User: The target is a BspA family leucine-rich repeat surface protein from Helicobacter salomonis.

Target sequence: MLDSESILFGRFFINCDNFNQSLNCWDVSRVENMLGMFHNCASFNQPLDDWDVSSVIKMEQMFVGCTSLTTLPHWYRA

Starting minibinder: QNLNKMSLEEMKEKAKELIEIVEEYMPEDSDFAVWLLAMFRGALKAKDDNELFGTMEFAKSLIDNNKDEDVSEEALKSLKKIIKEVLKSQ

Predicted complex (target, then binder):
Amino acid sequence: MLDSESILFGRFFINCDNFNQSLNCWDVSRVENMLGMFHNCASFNQPLDDWDVSSVIKMEQMFVGCTSLTTLPHWYRA
Amino acid sequence: QNLNKMSLEEMKEKAKELIEIVEEYMPEDSDFAVWLLAMFRGALKAKDDNELFGTMEFAKSLIDNNKDEDVSEEALKSLKKIIKEVLKSQ
């Protein structure tokens, strides 16, 4: 269950269903909460392997509904 | 016809301005601020206009669609103004 602690990219972006641009350059090294981040981003299929997720505490349900995502990032623990 | 077009370098200077606003006016422990910084610091590393432009579109959407009770309206207005300048520069 997602709550107020999550960022729901799919619920807040009008074109999230069609979004498929690289985010690999983002500096997420200080991010702690990725709970549900790409929830229902059905067209998303970009590499995130360069992300430094060493500070992330919550990553559950990040890719639920990402039906176009062919390969999970190597750091992802479902 | 390109009188208002920003170069990649000029857009990165705008990203530096955005970082300064977030660091000065928003709480350090705000998830909202942390994600804006992730995006704006990423913009400094963007390889081309499309990466930077896409990042600014995400940041604007986050600001427009997020109810943030801990952030001053003045800071939000300044962020939106600068992001709009970058988005209009294509």

All structures and binding outcomes here are computed, not measured.

The first mutant carries M39L and F58L. Binder Met39 touches target Trp26, and binder Phe58 touches target Phe13, Phe19, Leu23 and Trp26. Is it likely to gain or lose affinity?

Advisor: Likely neither, so the starting design stays. Both leucines keep those contacts except Leu23, though binder Thr55 loses its hydrogen bond to target Trp26. This aromatic patch seems to accept aliphatic partners.

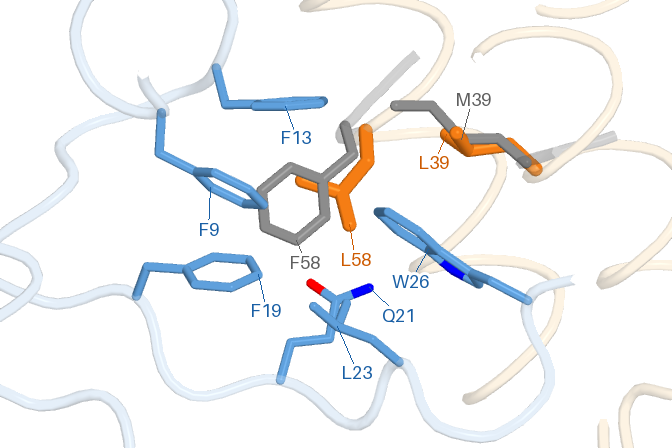
F58L and M39L near target Phe13, Phe19 and Trp26, with old side chains gray, new ones orange and target residues blue. Only one of the repeated predictions is pictured each time, with dashes for its possible hydrogen bonds; the text follows the consensus of the predictions, so the two can differ.

User: Next are D31E and V34Y. Asp31 grazes target Asn33, and Val34 rests on target Val31. Is predicted binding stronger or weaker?

Advisor: About equal, so neither is kept. Tyr34 hydrogen-bonds to target Arg30, and Glu31 to the backbone of target Glu32 and Asn33. Repulsion between the two glutamates may offset these gains.

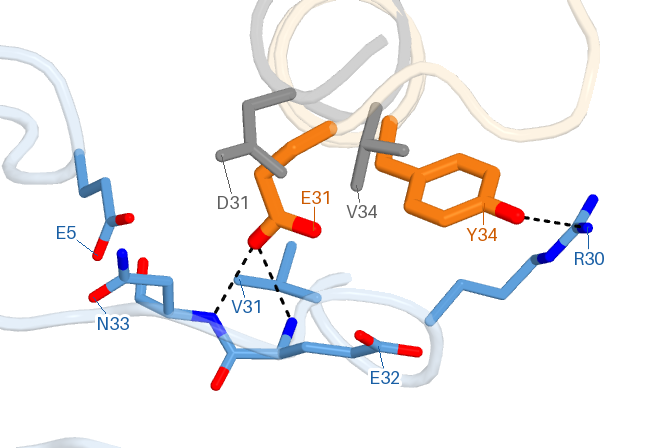
D31E and V34Y near target Arg30, Glu32 and Asn33.

User: Consider D31G with R41F. Asp31 brushes target Asn33, while Arg41 lies near the like-charged target Arg30. Beneficial, detrimental or neutral?

Advisor: Strongly detrimental in the prediction, which finds no reliable binding arrangement. Glycine may loosen the binder's second helix, or phenylalanine may suit these polar surroundings poorly.

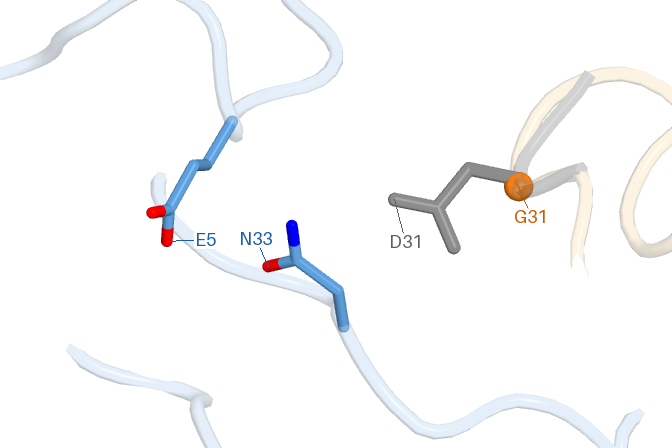
D31G overlaid on the earlier pose, near target Glu5 and Asn33.

User: Now D31E comes with N50D. Asp31 only skims target Asn33, and Asn50 has no consistent target contact. Would binding be unaffected?

Advisor: No, predicted binding rises, making this the best design so far. Glu31 touches target Leu8 and hydrogen-bonds to target Asn33, while Asp50 makes no lasting contact. Glutamate's longer reach may help, but it brought no gain alongside V34Y, so the credit is uncertain.

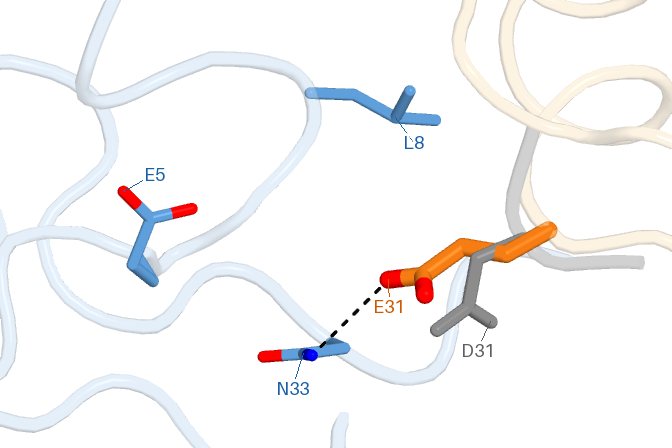
D31E near target Leu8 and Asn33.

User: On that design, do W35L and L62F damage binding? Trp35 lies against target Phe9, Trp26, Val28, Val31, Met34 and Met37; Leu62 has no regular partner.

Advisor: They do; predicted binding suffers. Leu35 reaches only target Phe12 and Val31, and Phe62 also meets Phe12. Despite new contacts from binder Phe58 and Ser61, leucine probably covers this hydrophobic surface too poorly.

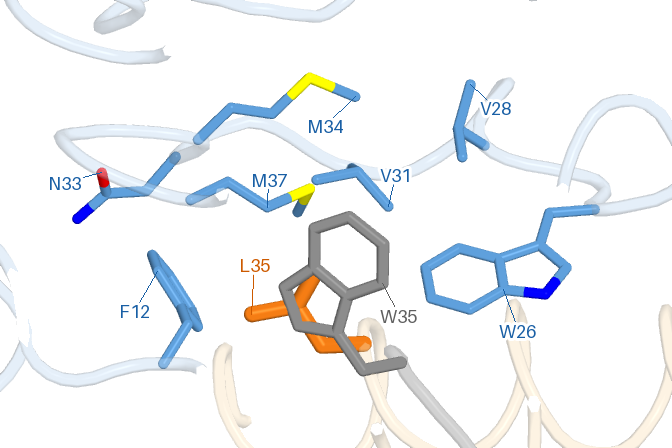
W35L near target Phe12, Trp26 and Val31.

User: Are G42W and S61I likely to gain or lose affinity? Gly42 sits at the edge of target Cys25, Trp26 and Asp27, and Ser61 makes no steady contact.

Advisor: Likely to lose a great deal, with no convincing complex modelled. Glycine may let the helix approach this loop closely, leaving no room for an indole ring.

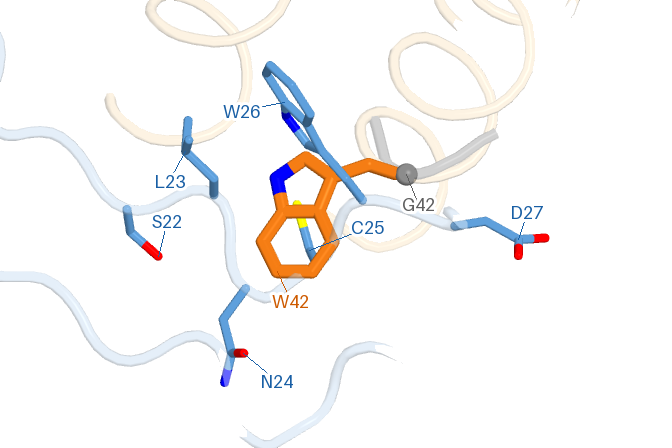
G42W overlaid on the earlier pose, near target Cys25, Trp26 and Asp27.

User: Take R41A and K45E. Arg41 neighbors target Arg30, and Lys45 lightly touches target Cys25 and Asp27. Stronger or weaker?

Advisor: Predicted to be far weaker, without a dependable pose. Glu45 would put negative charge beside target Asp27, and losing Arg41 may also cost something.

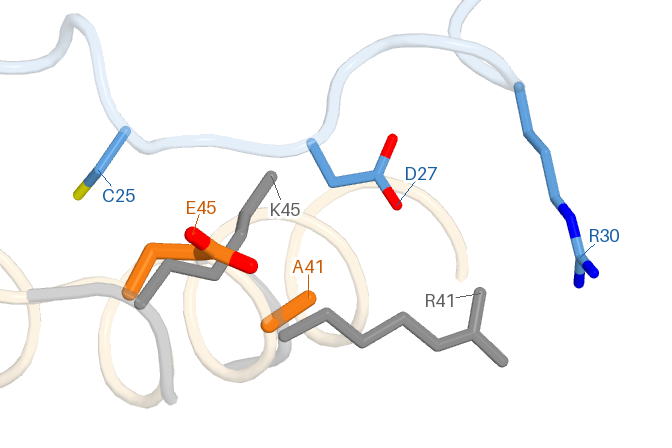
R41A and K45E overlaid on the earlier pose, near target Asp27 and Arg30.

User: Which label fits R41K with T55W? Arg41 is near target Arg30, and Thr55 both packs against and hydrogen-bonds to target Trp26.

Advisor: Severely detrimental, as modelled; the binder has no clear placement. Lysine preserves the charge, so suspicion falls more on Trp55, which replaces a small hydrogen-bonding side chain with a bulky ring.

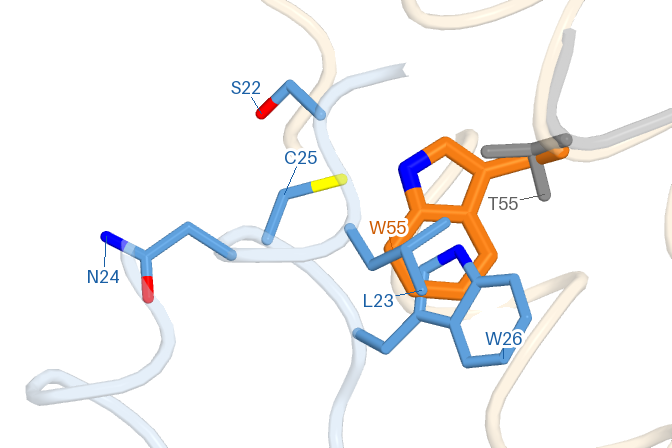
T55W overlaid on the earlier pose, near target Leu23 and Trp26.

User: Would E51N and K67V leave binding unaffected? Glu51 hydrogen-bonds to target Ser22 and touches target Cys25; Lys67 grazes target Arg11.

Advisor: Yes, essentially, in the prediction, and neither is kept. Asn51 retains the Ser22 bond, suggesting that it needs no charge. Val67 has no stable contact, and binder Trp35 loses target Phe9.

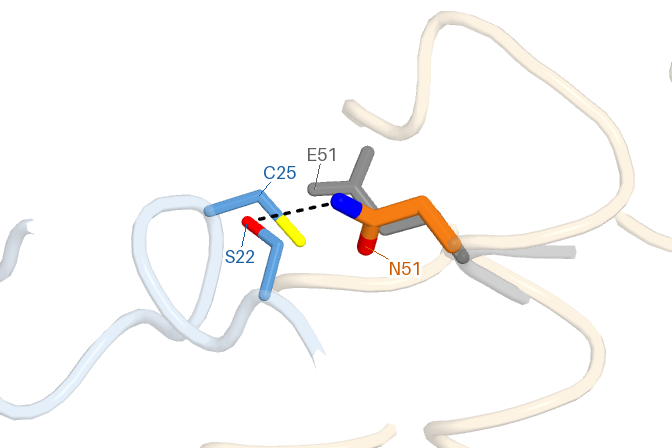
E51N near target Ser22 and Cys25.

User: Do R41E and G42Y damage binding? Arg41 sits by target Arg30, and Gly42 skims target Cys25, Trp26 and Asp27.

Advisor: They do; predicted binding suffers badly, and no trustworthy pose emerges. Glutamate could in principle attract Arg30, but a ring at binder position 42 probably crowds the loop again.

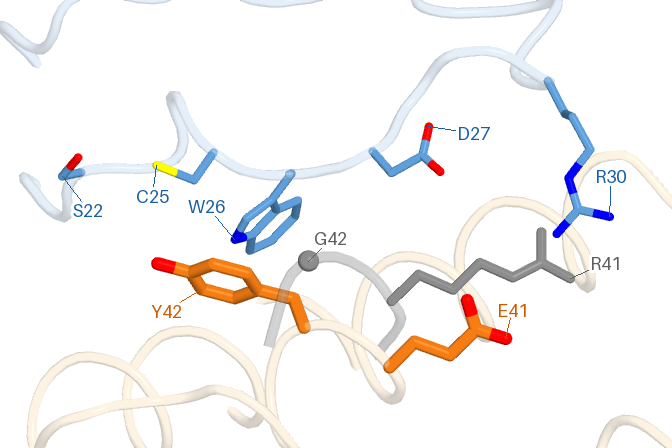
G42Y and R41E near target Trp26, Asp27 and Arg30.

User: Are A38R and T55M likely to gain or lose affinity? Ala38 touches target Val28 and shares a backbone hydrogen bond with target Asp27. Thr55 hydrogen-bonds to target Trp26.

Advisor: Likely to lose heavily, with no well-defined complex. A backbone bond demands a close approach that arginine may obstruct, and methionine lacks threonine's hydroxyl.

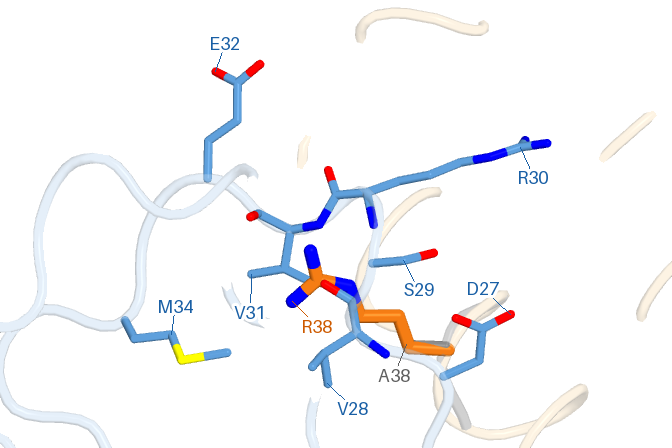
A38R overlaid on the earlier pose, near target Asp27 and Val28.

User: Next come V34Q and W35V. Val34 touches target Val31, and Trp35 spans the hydrophobic surface from target Phe9 to Met37. Stronger or weaker?

Advisor: Far weaker, by prediction. Gln34 finds no steady partner, and Val35 keeps only target Phe9. Valine is probably too short here, and its branching is unfavorable in a helix.

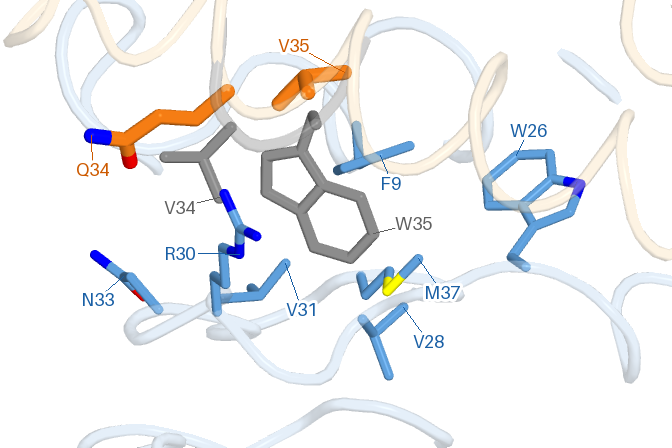
W35V and V34Q near target Phe9, Trp26 and Val31.

User: How would you label F58I with N65F? Phe58 contacts target Phe13, Phe19 and Trp26, and Asn65 brushes target Arg11.

Advisor: Predicted to be beneficial, and this becomes the best design so far. Ile58 packs against target Phe9, Phe19 and Trp26, while Phe65 just reaches target Phe12. A compact side chain may nestle well among these rings, although the leucine mutant was neutral and either substitution could be responsible.

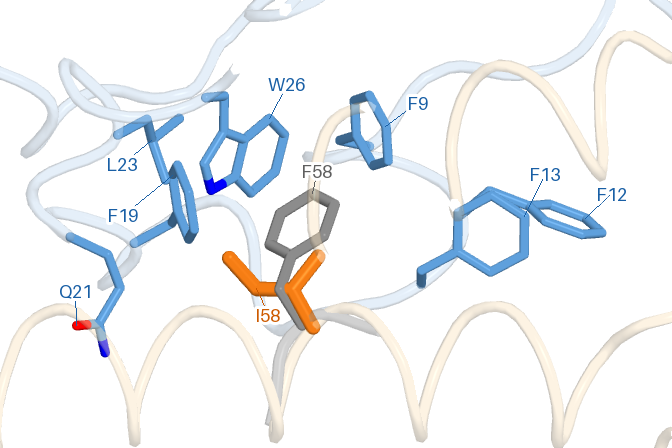
F58I near target Phe9, Phe19 and Trp26.

User: From there, would V34L and E51F leave binding unaffected? Val34 touches target Arg30 and Val31. Glu51 hydrogen-bonds to target Ser22 and touches target Cys25.

Advisor: No, binding is expected to drop. Leu34 keeps only Arg30. Phe51 adds contact with target Trp26 but cannot make the Ser22 bond, which may matter more than extra packing.

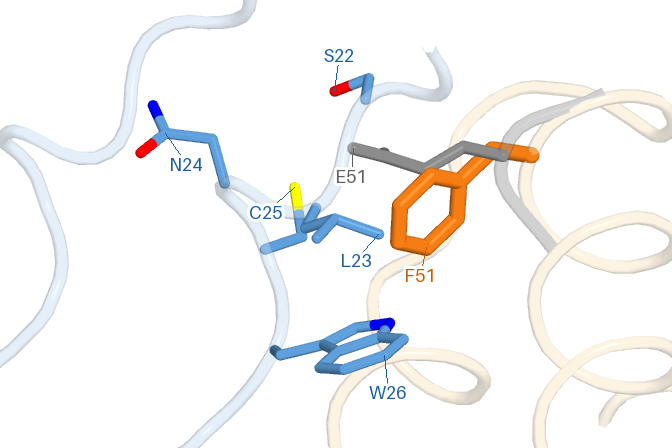
E51F near target Ser22, Cys25 and Trp26.

User: Do E28N and E31F damage binding? Glu28 has no consistent contact, and Glu31 now only grazes target Ile7 and Asn33.

Advisor: They don't; predicted binding is stable, and the best design so far stands. Asn28 has no regular partner, and Phe31 rests on target Glu5 and Leu8. Binder Arg41 gains target Asp27 while binder Val34 loses target Arg30, so the changes may cancel.

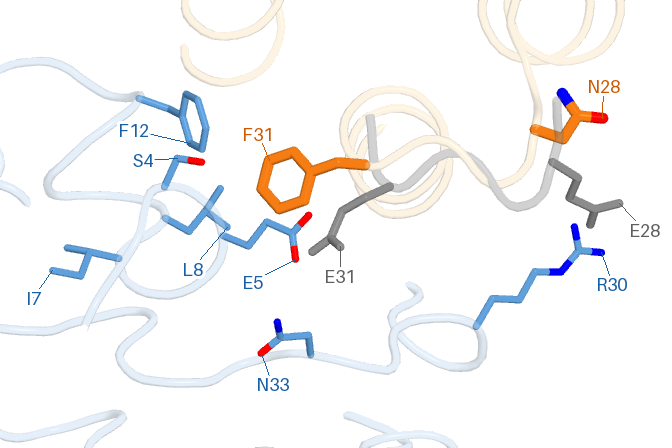
E31F and E28N near target Glu5, Leu8 and Arg30.

User: Are G42P and K67Y likely to gain or lose affinity? Gly42 borders target Cys25, Trp26 and Asp27, and Lys67 now lacks a steady contact.

Advisor: Likely to lose affinity. Pro42 packs against all three residues, binder Gly54 gains a backbone hydrogen bond to target Gln21, and Tyr67 finds no partner. These contacts don't explain the loss; proline may distort the helix.

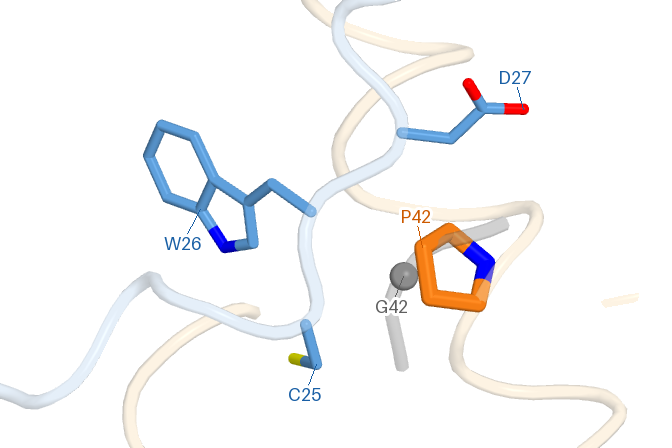
G42P near target Cys25, Trp26 and Asp27.

User: Consider A38K and I58Y. Ala38 touches target Val28 and bonds through its backbone to target Asp27. Ile58 sits among target Phe9, Phe19 and Trp26. Stronger or weaker?

Advisor: Much weaker in the prediction, with no credible docking. Lysine may crowd the backbone contact, and tyrosine would bring a hydroxyl into a nonpolar patch.

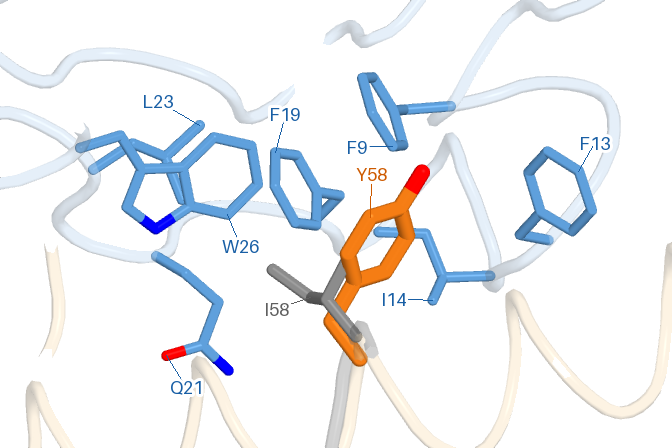
I58Y overlaid on the earlier pose, near target Phe9, Phe19 and Trp26.

User: Which label suits E31R with F65Q? Glu31 skims target Ile7 and Asn33, and Phe65 skims target Phe12.

Advisor: Detrimental, as computed. Arg31 touches target Leu8, and Gln65 grazes target Leu2. Binder Trp35 loses target Val28 and Met34, suggesting that the helix sits less snugly.

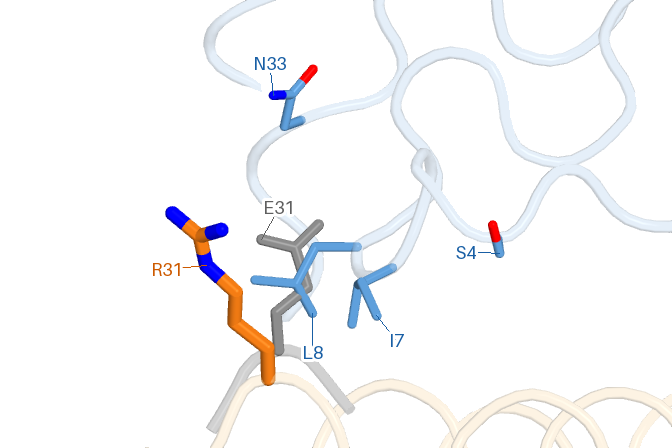
E31R near target Ile7, Leu8 and Asn33.

User: Would W35M and K45R leave binding unaffected? Trp35 contacts target Phe9, Trp26, Val28, Val31, Met34 and Met37. Lys45 brushes target Cys25 and Asp27.

Advisor: No, predicted binding rises, and both are kept. Met35 settles against target Leu8, Phe9 and Phe12. Arg45 hydrogen-bonds to the backbone of target Cys25 and Trp26 and packs against target Asp27. Binder Ala38 trades target Val28 for Phe9, and binder Val34 loses target Val31. Flexible methionine may fit where branched leucine and valine could not, while arginine may anchor the loop, but their contributions aren't separated.

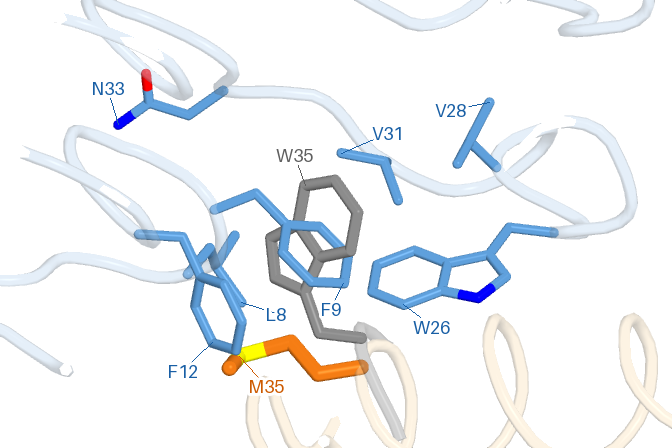
W35M near target Leu8, Phe9 and Phe12.

User: Which design is best overall, and what does this target want?

Advisor: That last mutant, which carries D31E, W35M, K45R, N50D, F58I and N65F. It is predicted to bind far better than the start, with a confidently modelled interface.

Final sequence: QNLNKMSLEEMKEKAKELIEIVEEYMPEDSEFAVMLLAMFRGALRAKDDDELFGTMEIAKSLIDFNKDEDVSEEALKSLKKIIKEVLKSQ

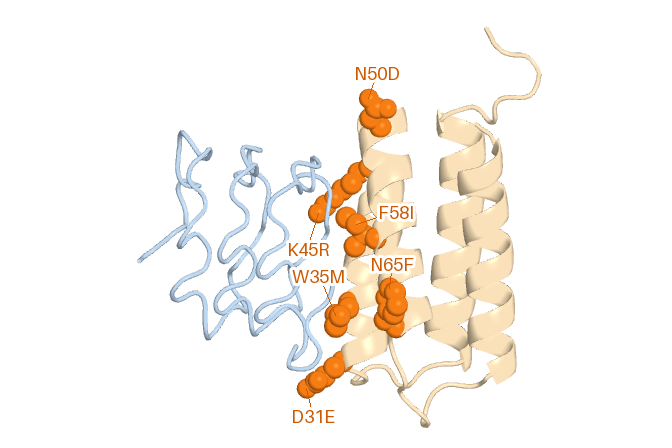
The final complex, with the target pale blue, the binder pale orange and the substituted side chains as orange spheres.

The predictions favor hydrophobic side chains against target Leu8, Phe9, Phe12, Phe13, Phe19 and Trp26: methionine or tryptophan at binder position 35, methionine or leucine at 39, and isoleucine at 58, where leucine and phenylalanine are also tolerated.

Along the target loop from Ser22 to Asp27, they favor small binder residues, Ala38 and Gly42, together with hydrogen bonds from Arg45, Thr55 and a glutamate or asparagine at 51. Binder Arg41 is worth keeping despite its like-charged neighbor, since every mutant replacing it fares far worse.

Substitutions always come in pairs, so individual blame is tentative. Still, the predictions argue against bulk at binder positions 38, 42 and 55, proline at 42, leucine or valine at 35, negative charge at 45, phenylalanine at 51 and tyrosine at 58.